Target, human riboflavin kinase: MRHLPYFCRGQVVRGFGRGSKQLGIPTANFPEQVVDNLPADISTGIYYGWASVGSGDVHKMVVSIGWNPYYKNTKKSMETHIMHTFKEDFYGEILNVAIVGYLRPEKNFDSLESLISAIQGDIEEAKKRLELPEHLKIKEDNFFQVSKSKIMNGH

Starting nanobody: EVQLVESGGGLVQPGGSLTLSCAASGFTIRYFDMAWYRQAPGKKRELVAYIKDDGDTNYMKSVKGRFTISRDNAKNSVYLQMNSLRAEDTAVYYCAAITRFYNFRYWGQGTLVTVSS

Predicted complex (target, then binder):
Amino acid sequence: MRHLPYFCRGQVVRGFGRGSKQLGIPTANFPEQVVDNLPADISTGIYYGWASVGSGDVHKMVVSIGWNPYYKNTKKSMETHIMHTFKEDFYGEILNVAIVGYLRPEKNFDSLESLISAIQGDIEEAKKRLELPEHLKIKEDNFFQVSKSKIMNGH
Amino acid sequence: EVQLVESGGGLVQPGGSLTLSCAASGFTIRYFDMAWYRQAPGKKRELVAYIKDDGDTNYMKSVKGRFTISRDNAKNSVYLQMNSLRAEDTAVYYCAAITRFYNFRYWGQGTLVTVSS
Repeated sequence: MRHLPYFCRGQVVRGFGRGSKQLGIPTANFPEQVVDNLPADISTGIYYGWASVGSGDVHKMVVSIGWNPYYKNTKKSMETHIMHTFKEDFYGEILNVAIVGYLRPEKNFDSLESLISAIQGDIEEAKKRLELPEHLKIKEDNFFQVSKSKIMNGH
Repeated sequence: EVQLVESGGGLVQPGGSLTLSCAASGFTIRYFDMAWYRQAPGKKRELVAYIKDDGDTNYMKSVKGRFTISRDNAKNSVYLQMNSLRAEDTAVYYCAAITRFYNFRYWGQGTLVTVSS
């Protein structure tokens, strides 16, 4: 896919993440403008990659790209699950994301149990694929190093 | 054991009113966005109204001003007040709990609303 890796950053905003947090799978969301800039060639589906919050460490992530349920297939949604337990909410912090791979298309779920099982399986597969050398290189990309270099940005 | 159970549907004359209720069990609605959808015979299921976990609401154009969605987190319930009903409002109405993550919608069984002309 010629558009991957895809890099984006933006301030974390409130979204559907509170419901998924109740399910044990909290998500972080970008402002609508960041999501609107997604290339058209990035189709809906389940993706994996790397994420950091502010100047924090880079973690594995999965991201769900779908059609926003409130807009007649005219706006995409992007819901990121970072594979790290944060001690406190980080609304207002900068979310840094690199999407490096495609897992699978969206599918329908008849139950909460089947949804949770699918999410857990995708997390396990993403963890495995993120150990590939070509994806590990993106973890160390300057995109994430600039995020960590607050002191050097004092000018 | 997760359930959404709609009630309050029925037959009503044009210009009349109905209140639909949706009771959740097996989970709490507190942190979920909740919605009402409807499906008329031969048509696709369409979003009627939603209410976010913070109370923000939105309505499809044809029902705005006539329908009001509300939530009572303490009763684990969602409501749709339908006023000034029209024949085109005839449909099965479904309650839904929504997450954008994995685009999941958990559906109730539906309740039939018939507006006779």

The site centers on a largely hydrophobic target pocket, including Ile46, Phe109, Leu115 and Ile119, which receives the binder's CDR3. CDR1 meets the target's Arg18–Leu23 helix, and CDR2 faces its Tyr70 loop. Numbering is sequential along each chain, with no antibody scheme applied. All structures and binding effects here are computed, and nothing has been measured.

## Round 1: Y31E/F32N/F101R

In this model, Y31E/F32N/F101R appears to leave the binder far worse at binding, with no reliable placement. Binder Tyr31 and Phe32 originally rest on the helix, while Phe101 sits against target Ile25, His81 and Ile119. Burying a charge there is plausibly costly, but three aromatics disappear together, so none takes sole blame.

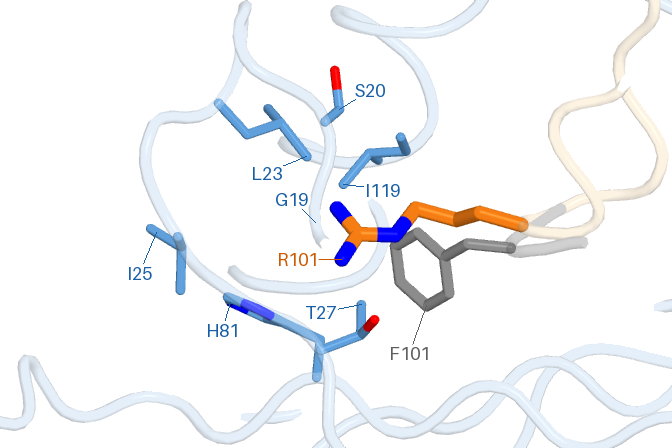
F101R near target Ile25, His81 and Ile119, with the old side chain gray, the new one orange and target residues blue. Throughout, dashed lines are the polar contacts of just the one model drawn; the description keeps to bonds found in a majority of the models.

## Round 2: T28D

With T28D, the predicted complex stays about as stable as before. Either side chain at this CDR1 position only grazes target Gln22, which may explain the indifference. The starting design stays.

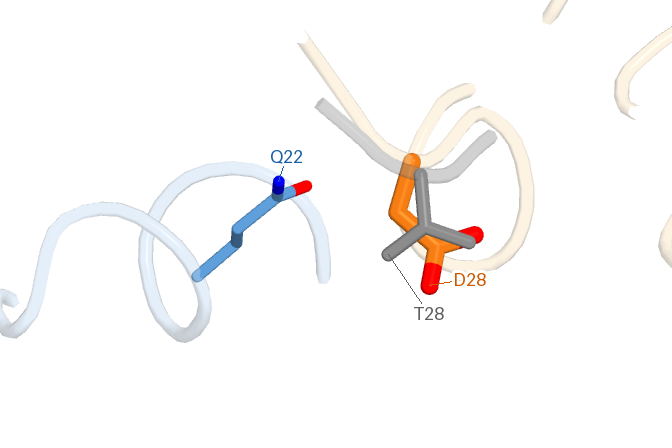
T28D beside target Gln22.

## Round 3: F32Y/N58D/I98V/R100K

F32Y/N58D/I98V/R100K is predicted to bind more tightly than the start, and all four mutations carry forward. The binder shifts, and its Tyr32 hydrogen-bonds to the target helix's backbone. Binder Asp58 and Lys100 form salt bridges with target Lys72 and Glu79, respectively, while the shorter Val98 gives up target Tyr70. Binder Val2 and Phe27 also reach target Leu23. This round alone cannot divide the credit.

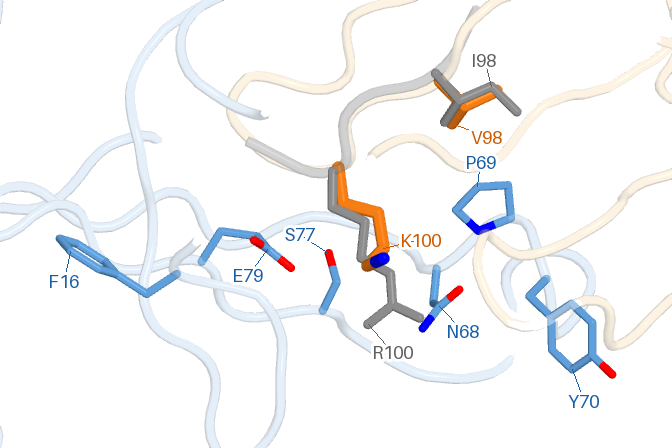
R100K and I98V near target Pro69, Tyr70 and Glu79.

## Round 4: Y50M/F101M/R105S

On this prediction, Y50M/F101M/R105S would make binding far weaker than in the best design so far, leaving the docking uncertain. Flexible methionines replace binder rings that lay against target Pro69 and Tyr70 (Tyr50) and in the pocket (Phe101). Those losses seem likelier causes than removing the binder's peripheral Arg105.

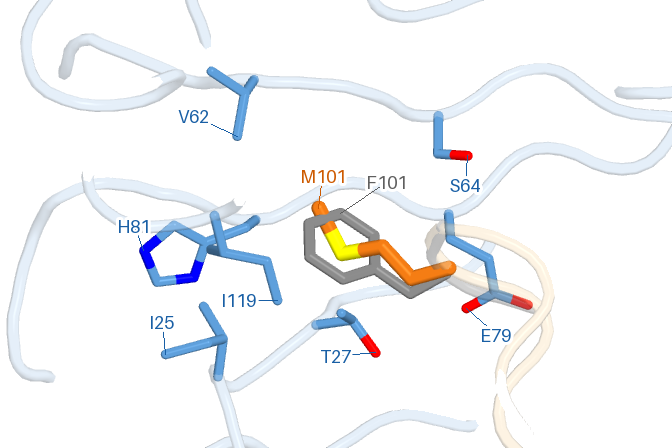
F101M among target Thr27, Ser64, His81 and Ile119.

## Round 5: R30S

The computed effect of R30S is reduced target engagement. Neither side chain at this CDR1 position touches the target consistently, so direct contacts don't explain it. Binder Val2 and Phe27 leave target Leu23, suggesting an indirect effect.

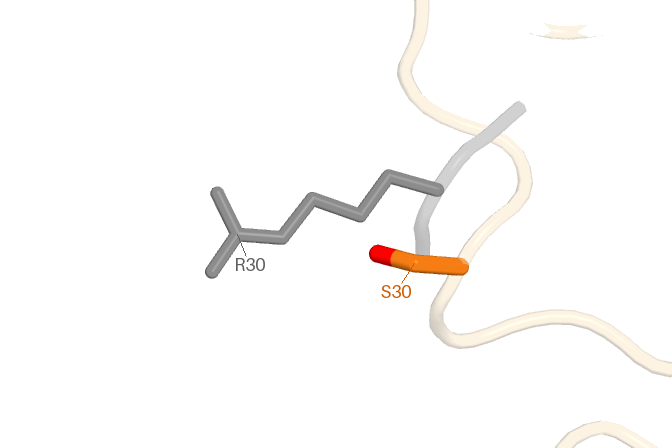
R30S, with no target residue close enough to draw.

## Round 6: Y102N

Where Y102N is made, predicted affinity drops sharply, and no dependable pose emerges. Binder Tyr102 nestles among target Ile46, Phe109, Leu115 and Ile119 and hydrogen-bonds to Asp122. Asparagine is probably too short and polar to fill that space.

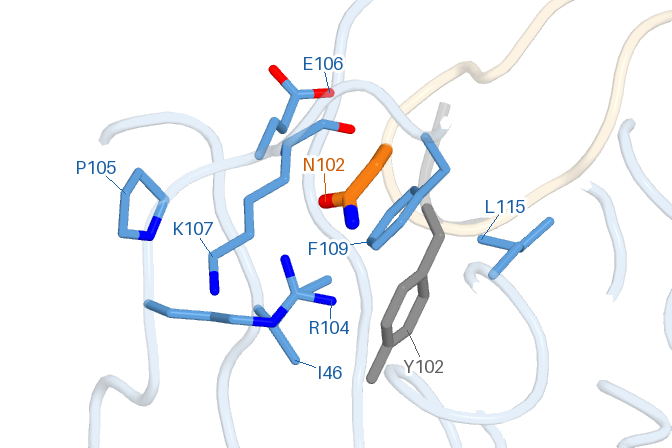
Y102N near target Ile46, Phe109 and Leu115.

## Round 7: Y32F/K52D/D58N/K100P

Y32F/K52D/D58N/K100P appears to leave the modelled binder much worse at binding. The pose moves, and binder Phe32 lacks the hydroxyl that held the helix. Binder Asn58 and Pro100 lose the salt bridges to target Lys72 and Glu79, and Asp52 only brushes target Tyr70. Several lost polar contacts may add up.

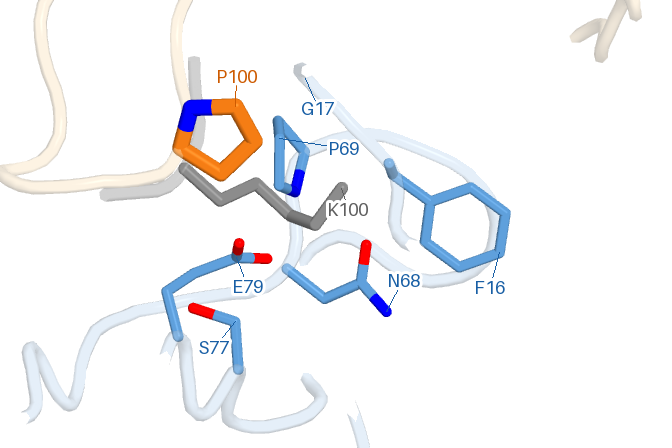
K100P near target Phe16, Pro69 and Glu79.

## Round 8: Y32F/K52D/K100R/F101L

Owing to Y32F/K52D/K100R/F101L, the predicted complex weakens greatly and has no trustworthy geometry. The binder loses its helix-binding hydroxyl, reverses a charge beside target Tyr70 and swaps the lysine paired with target Glu79. Leucine may also fill the pocket less well than Phe101's flat ring.

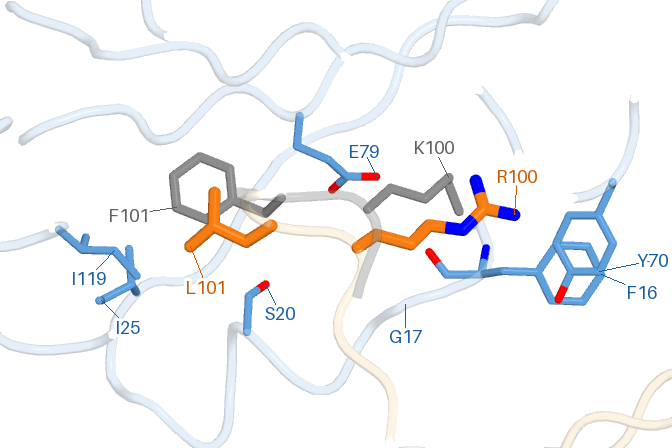
F101L and K100R near target Ile25, Glu79 and Ile119.

## Round 9: Y32L/K52D/K100P/F101L

Y32L/K52D/K100P/F101L is expected to bind far more loosely than the best design so far, again without a clear placement. Aromatics vanish at both helix and pocket, and proline removes the charge facing target Glu79. Their separate costs are unknown.

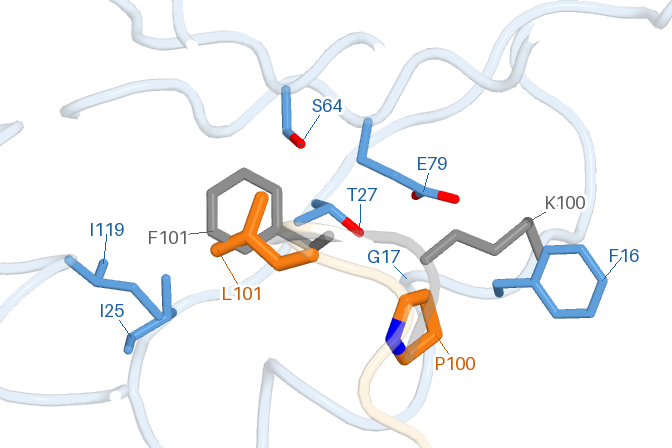
F101L and K100P near target Thr27, Glu79 and Ile119.

## Round 10: Y32F

On this prediction, Y32F would make binding weaker. The binder's ring still lies against target Gly19 and Leu23, but its hydrogen bonds to the helix backbone disappear. Since only the hydroxyl is removed, this supports Tyr32 as a contributor to round 3's gain.

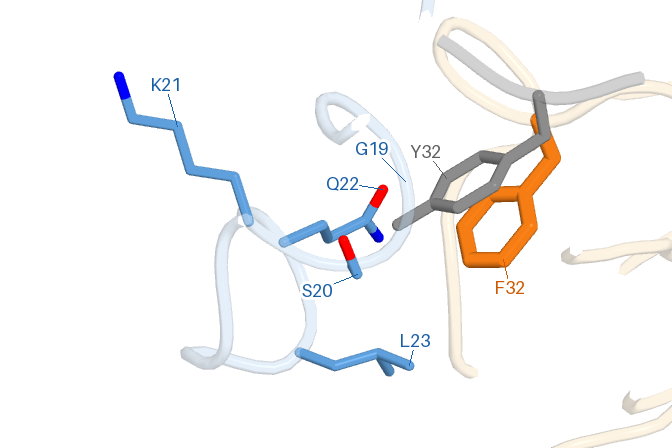
Y32F beside target Gly19 through Leu23.

## Round 11: Y31F/Y32F/T99F/K100R

With Y31F/Y32F/T99F/K100R, modelled target engagement falls. Binder Phe99 gains contact with target Ser20, Leu23 and Leu115, Arg100 keeps the bridge to target Glu79, and Phe31 moves toward target Arg18. The extra packing apparently cannot offset the losses, which include Tyr32's hydrogen bonds.

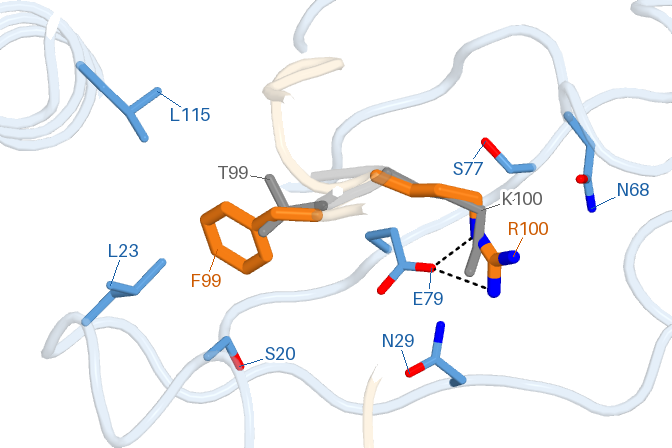
K100R and T99F near target Leu23, Glu79 and Leu115.

## Round 12: Y32F/K52E/D58N/K100R

Where Y32F/K52E/D58N/K100R is made, computed affinity slips. Most of round 3 is undone: the binder shifts, losing Tyr32's hydrogen bonds and the bridges to target Lys72 and Glu79. Binder Glu52 also leaves target Tyr70, so no single cause stands out.

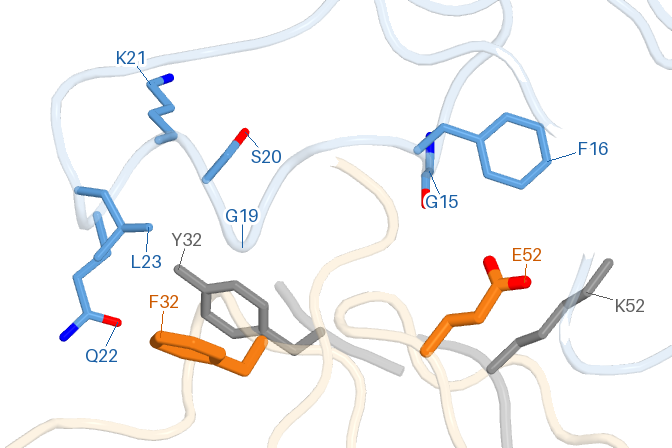
Y32F and K52E near target Phe16, Gly19 and Gln22.

## Round 13: T28D/D56S/T99I

In this model, T28D/D56S/T99I appears to leave the binder slightly better at binding, and all three mutations are kept. In CDR3, Ile99 settles against target Leu23, which threonine hardly reached. Binder Asp28 keeps a backbone hydrogen bond to target Gln22, and position 56 still skims target Tyr70. The hydrophobic pairing is a plausible contributor, though never tested alone.

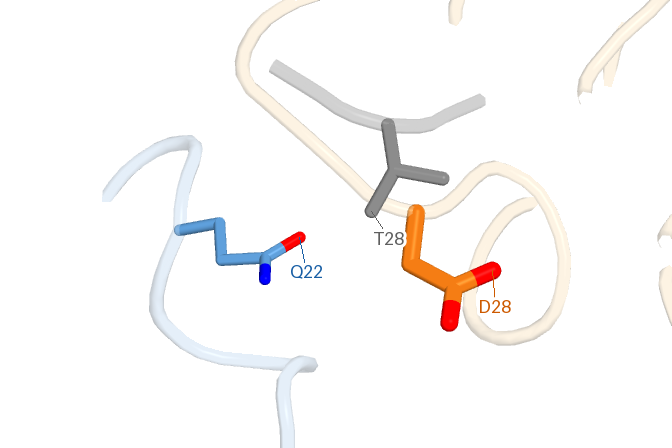
T28D next to target Gln22.

## Round 14: Y32F/K52E/S56D/F101M

Owing to Y32F/K52E/S56D/F101M, the modelled complex weakens greatly. In a shifted pose, binder Met101 still occupies the pocket, but Phe32 leaves target Leu23. Binder position 52 trades a salt bridge with target Glu32 for one with Lys21, and binder Asp56 lands near target Asp89, where like charges may repel.

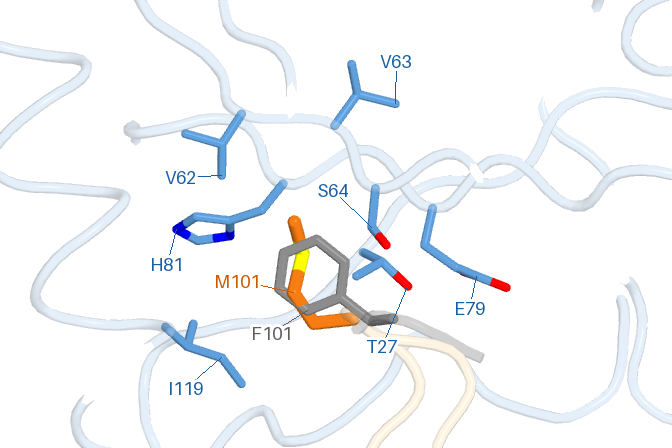
F101M among target Val62, Ser64, His81 and Ile119.

## Round 15: F27L/Y102W/Y106S

F27L/Y102W/Y106S is predicted to bind far more loosely, with no convincing bound arrangement. Tryptophan may be too bulky for binder Tyr102's slot and lacks its hydroxyl. However, the binder also loses rings that touched target Leu23 (Phe27) and Leu112 (Tyr106).

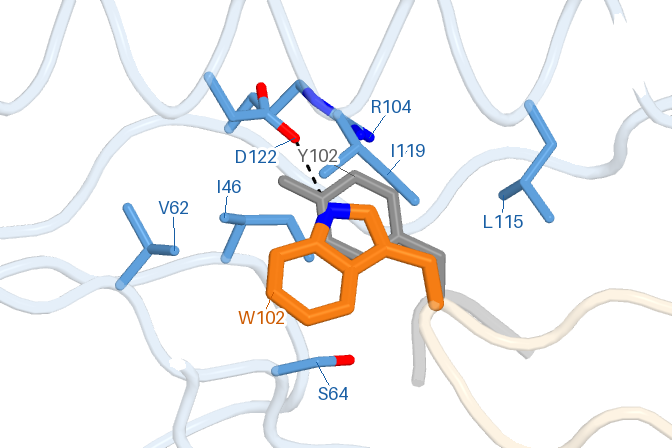
Y102W near target Ile46, Leu115 and Asp122.

## Round 16: D53T/T57I/R105I

On this prediction, D53T/T57I/R105I would weaken binding. In CDR2, Thr53 reduces a salt bridge with target Arg14 to a hydrogen bond, and Ile57 loses a backbone hydrogen bond to target Tyr70. Either probably matters more than binder Arg105's faint contact with target Pro69.

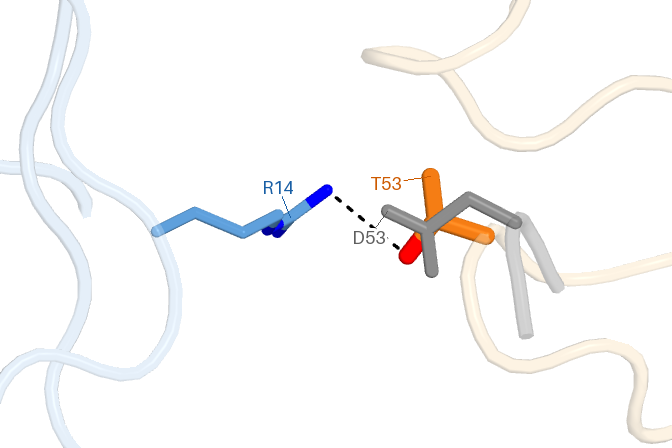
D53T beside target Arg14.

## Round 17: D58N

The computed effect of D58N is slightly improved engagement, and the mutation is kept. Binder Asn58 gives up the salt bridge to target Lys72 but hydrogen-bonds to target Tyr70's backbone. An amide can donate a hydrogen bond where a carboxylate cannot, which may suit this loop better.

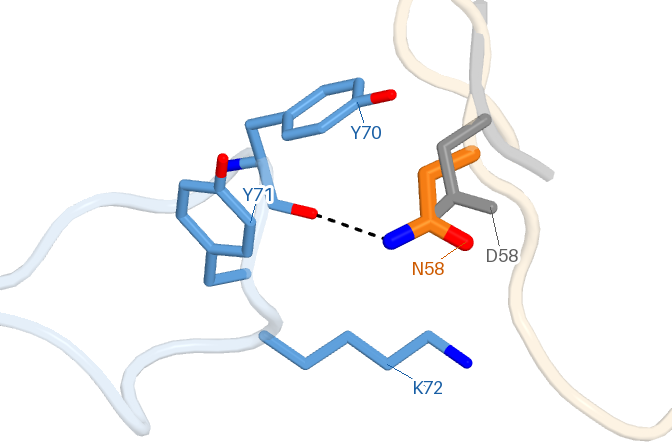
D58N beside target Tyr70, Tyr71 and Lys72.

## Round 18: Y102F

Where Y102F is made, predicted affinity falls steeply. The binder's ring still meets target Ile46, Leu115 and Ile119, but the hydrogen bond to target Asp122 and the backbone bond to Ser64 are gone. The hydroxyl probably both satisfies the carboxylate and seats CDR3.

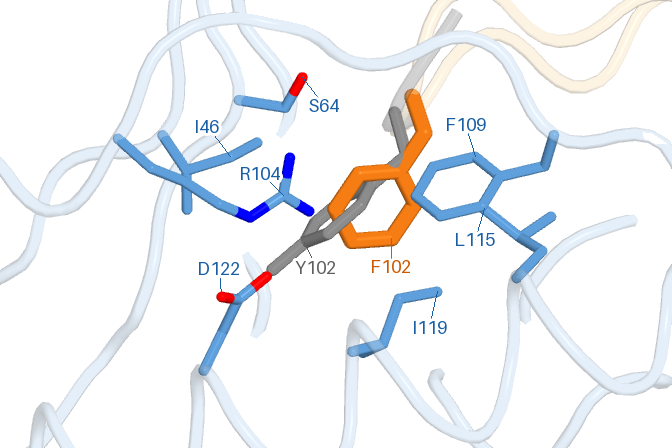
Y102F among target Ile46, Ser64, Ile119 and Asp122.

## The resulting design

The best design overall comes from round 17: EVQLVESGGGLVQPGGSLTLSCAASGFDIRYYDMAWYRQAPGKKRELVAYIKDDGSTNYMKSVKGRFTISRDNAKNSVYLQMNSLRAEDTAVYYCAAVIKFYNFRYWGQGTLVTVSS

It carries T28D/F32Y/D56S/I98V/T99I/R100K, with position 58 back to asparagine. It is predicted to bind far better than the start, with a confidently modelled interface.

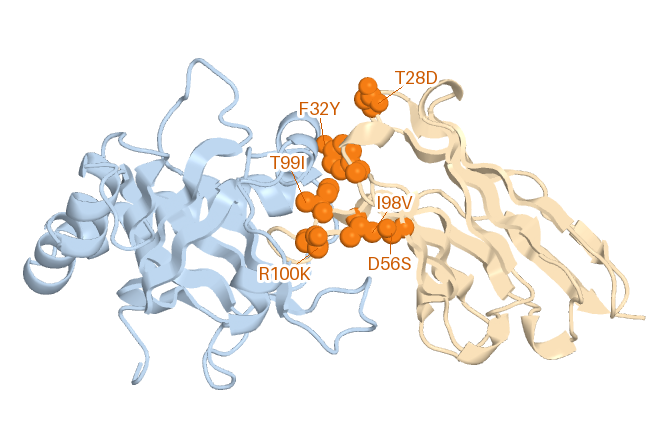
The final complex, with the target pale blue, the binder pale orange and side chains that differ from the start as orange spheres.

## What this target wants

The predictions favor an aromatic CDR3 in the pocket: binder Phe101, Tyr102 and the untested Phe104. Single mutations support tyrosine specifically at 102, facing target Asp122, and at 32, facing the helix backbone, with a slight preference for asparagine over aspartate at 58. Combined mutations more tentatively support binder Ile99 against target Leu23, along with binder Lys100 near target Glu79 and binder Lys52 near target Glu32.

The predictions argue against removing either key tyrosine hydroxyl, or assuming that a binder residue without contacts, such as Arg30, is free to change. Every variant that replaces Phe101 or makes position 52 acidic also fares worse in the model, though always alongside other mutations.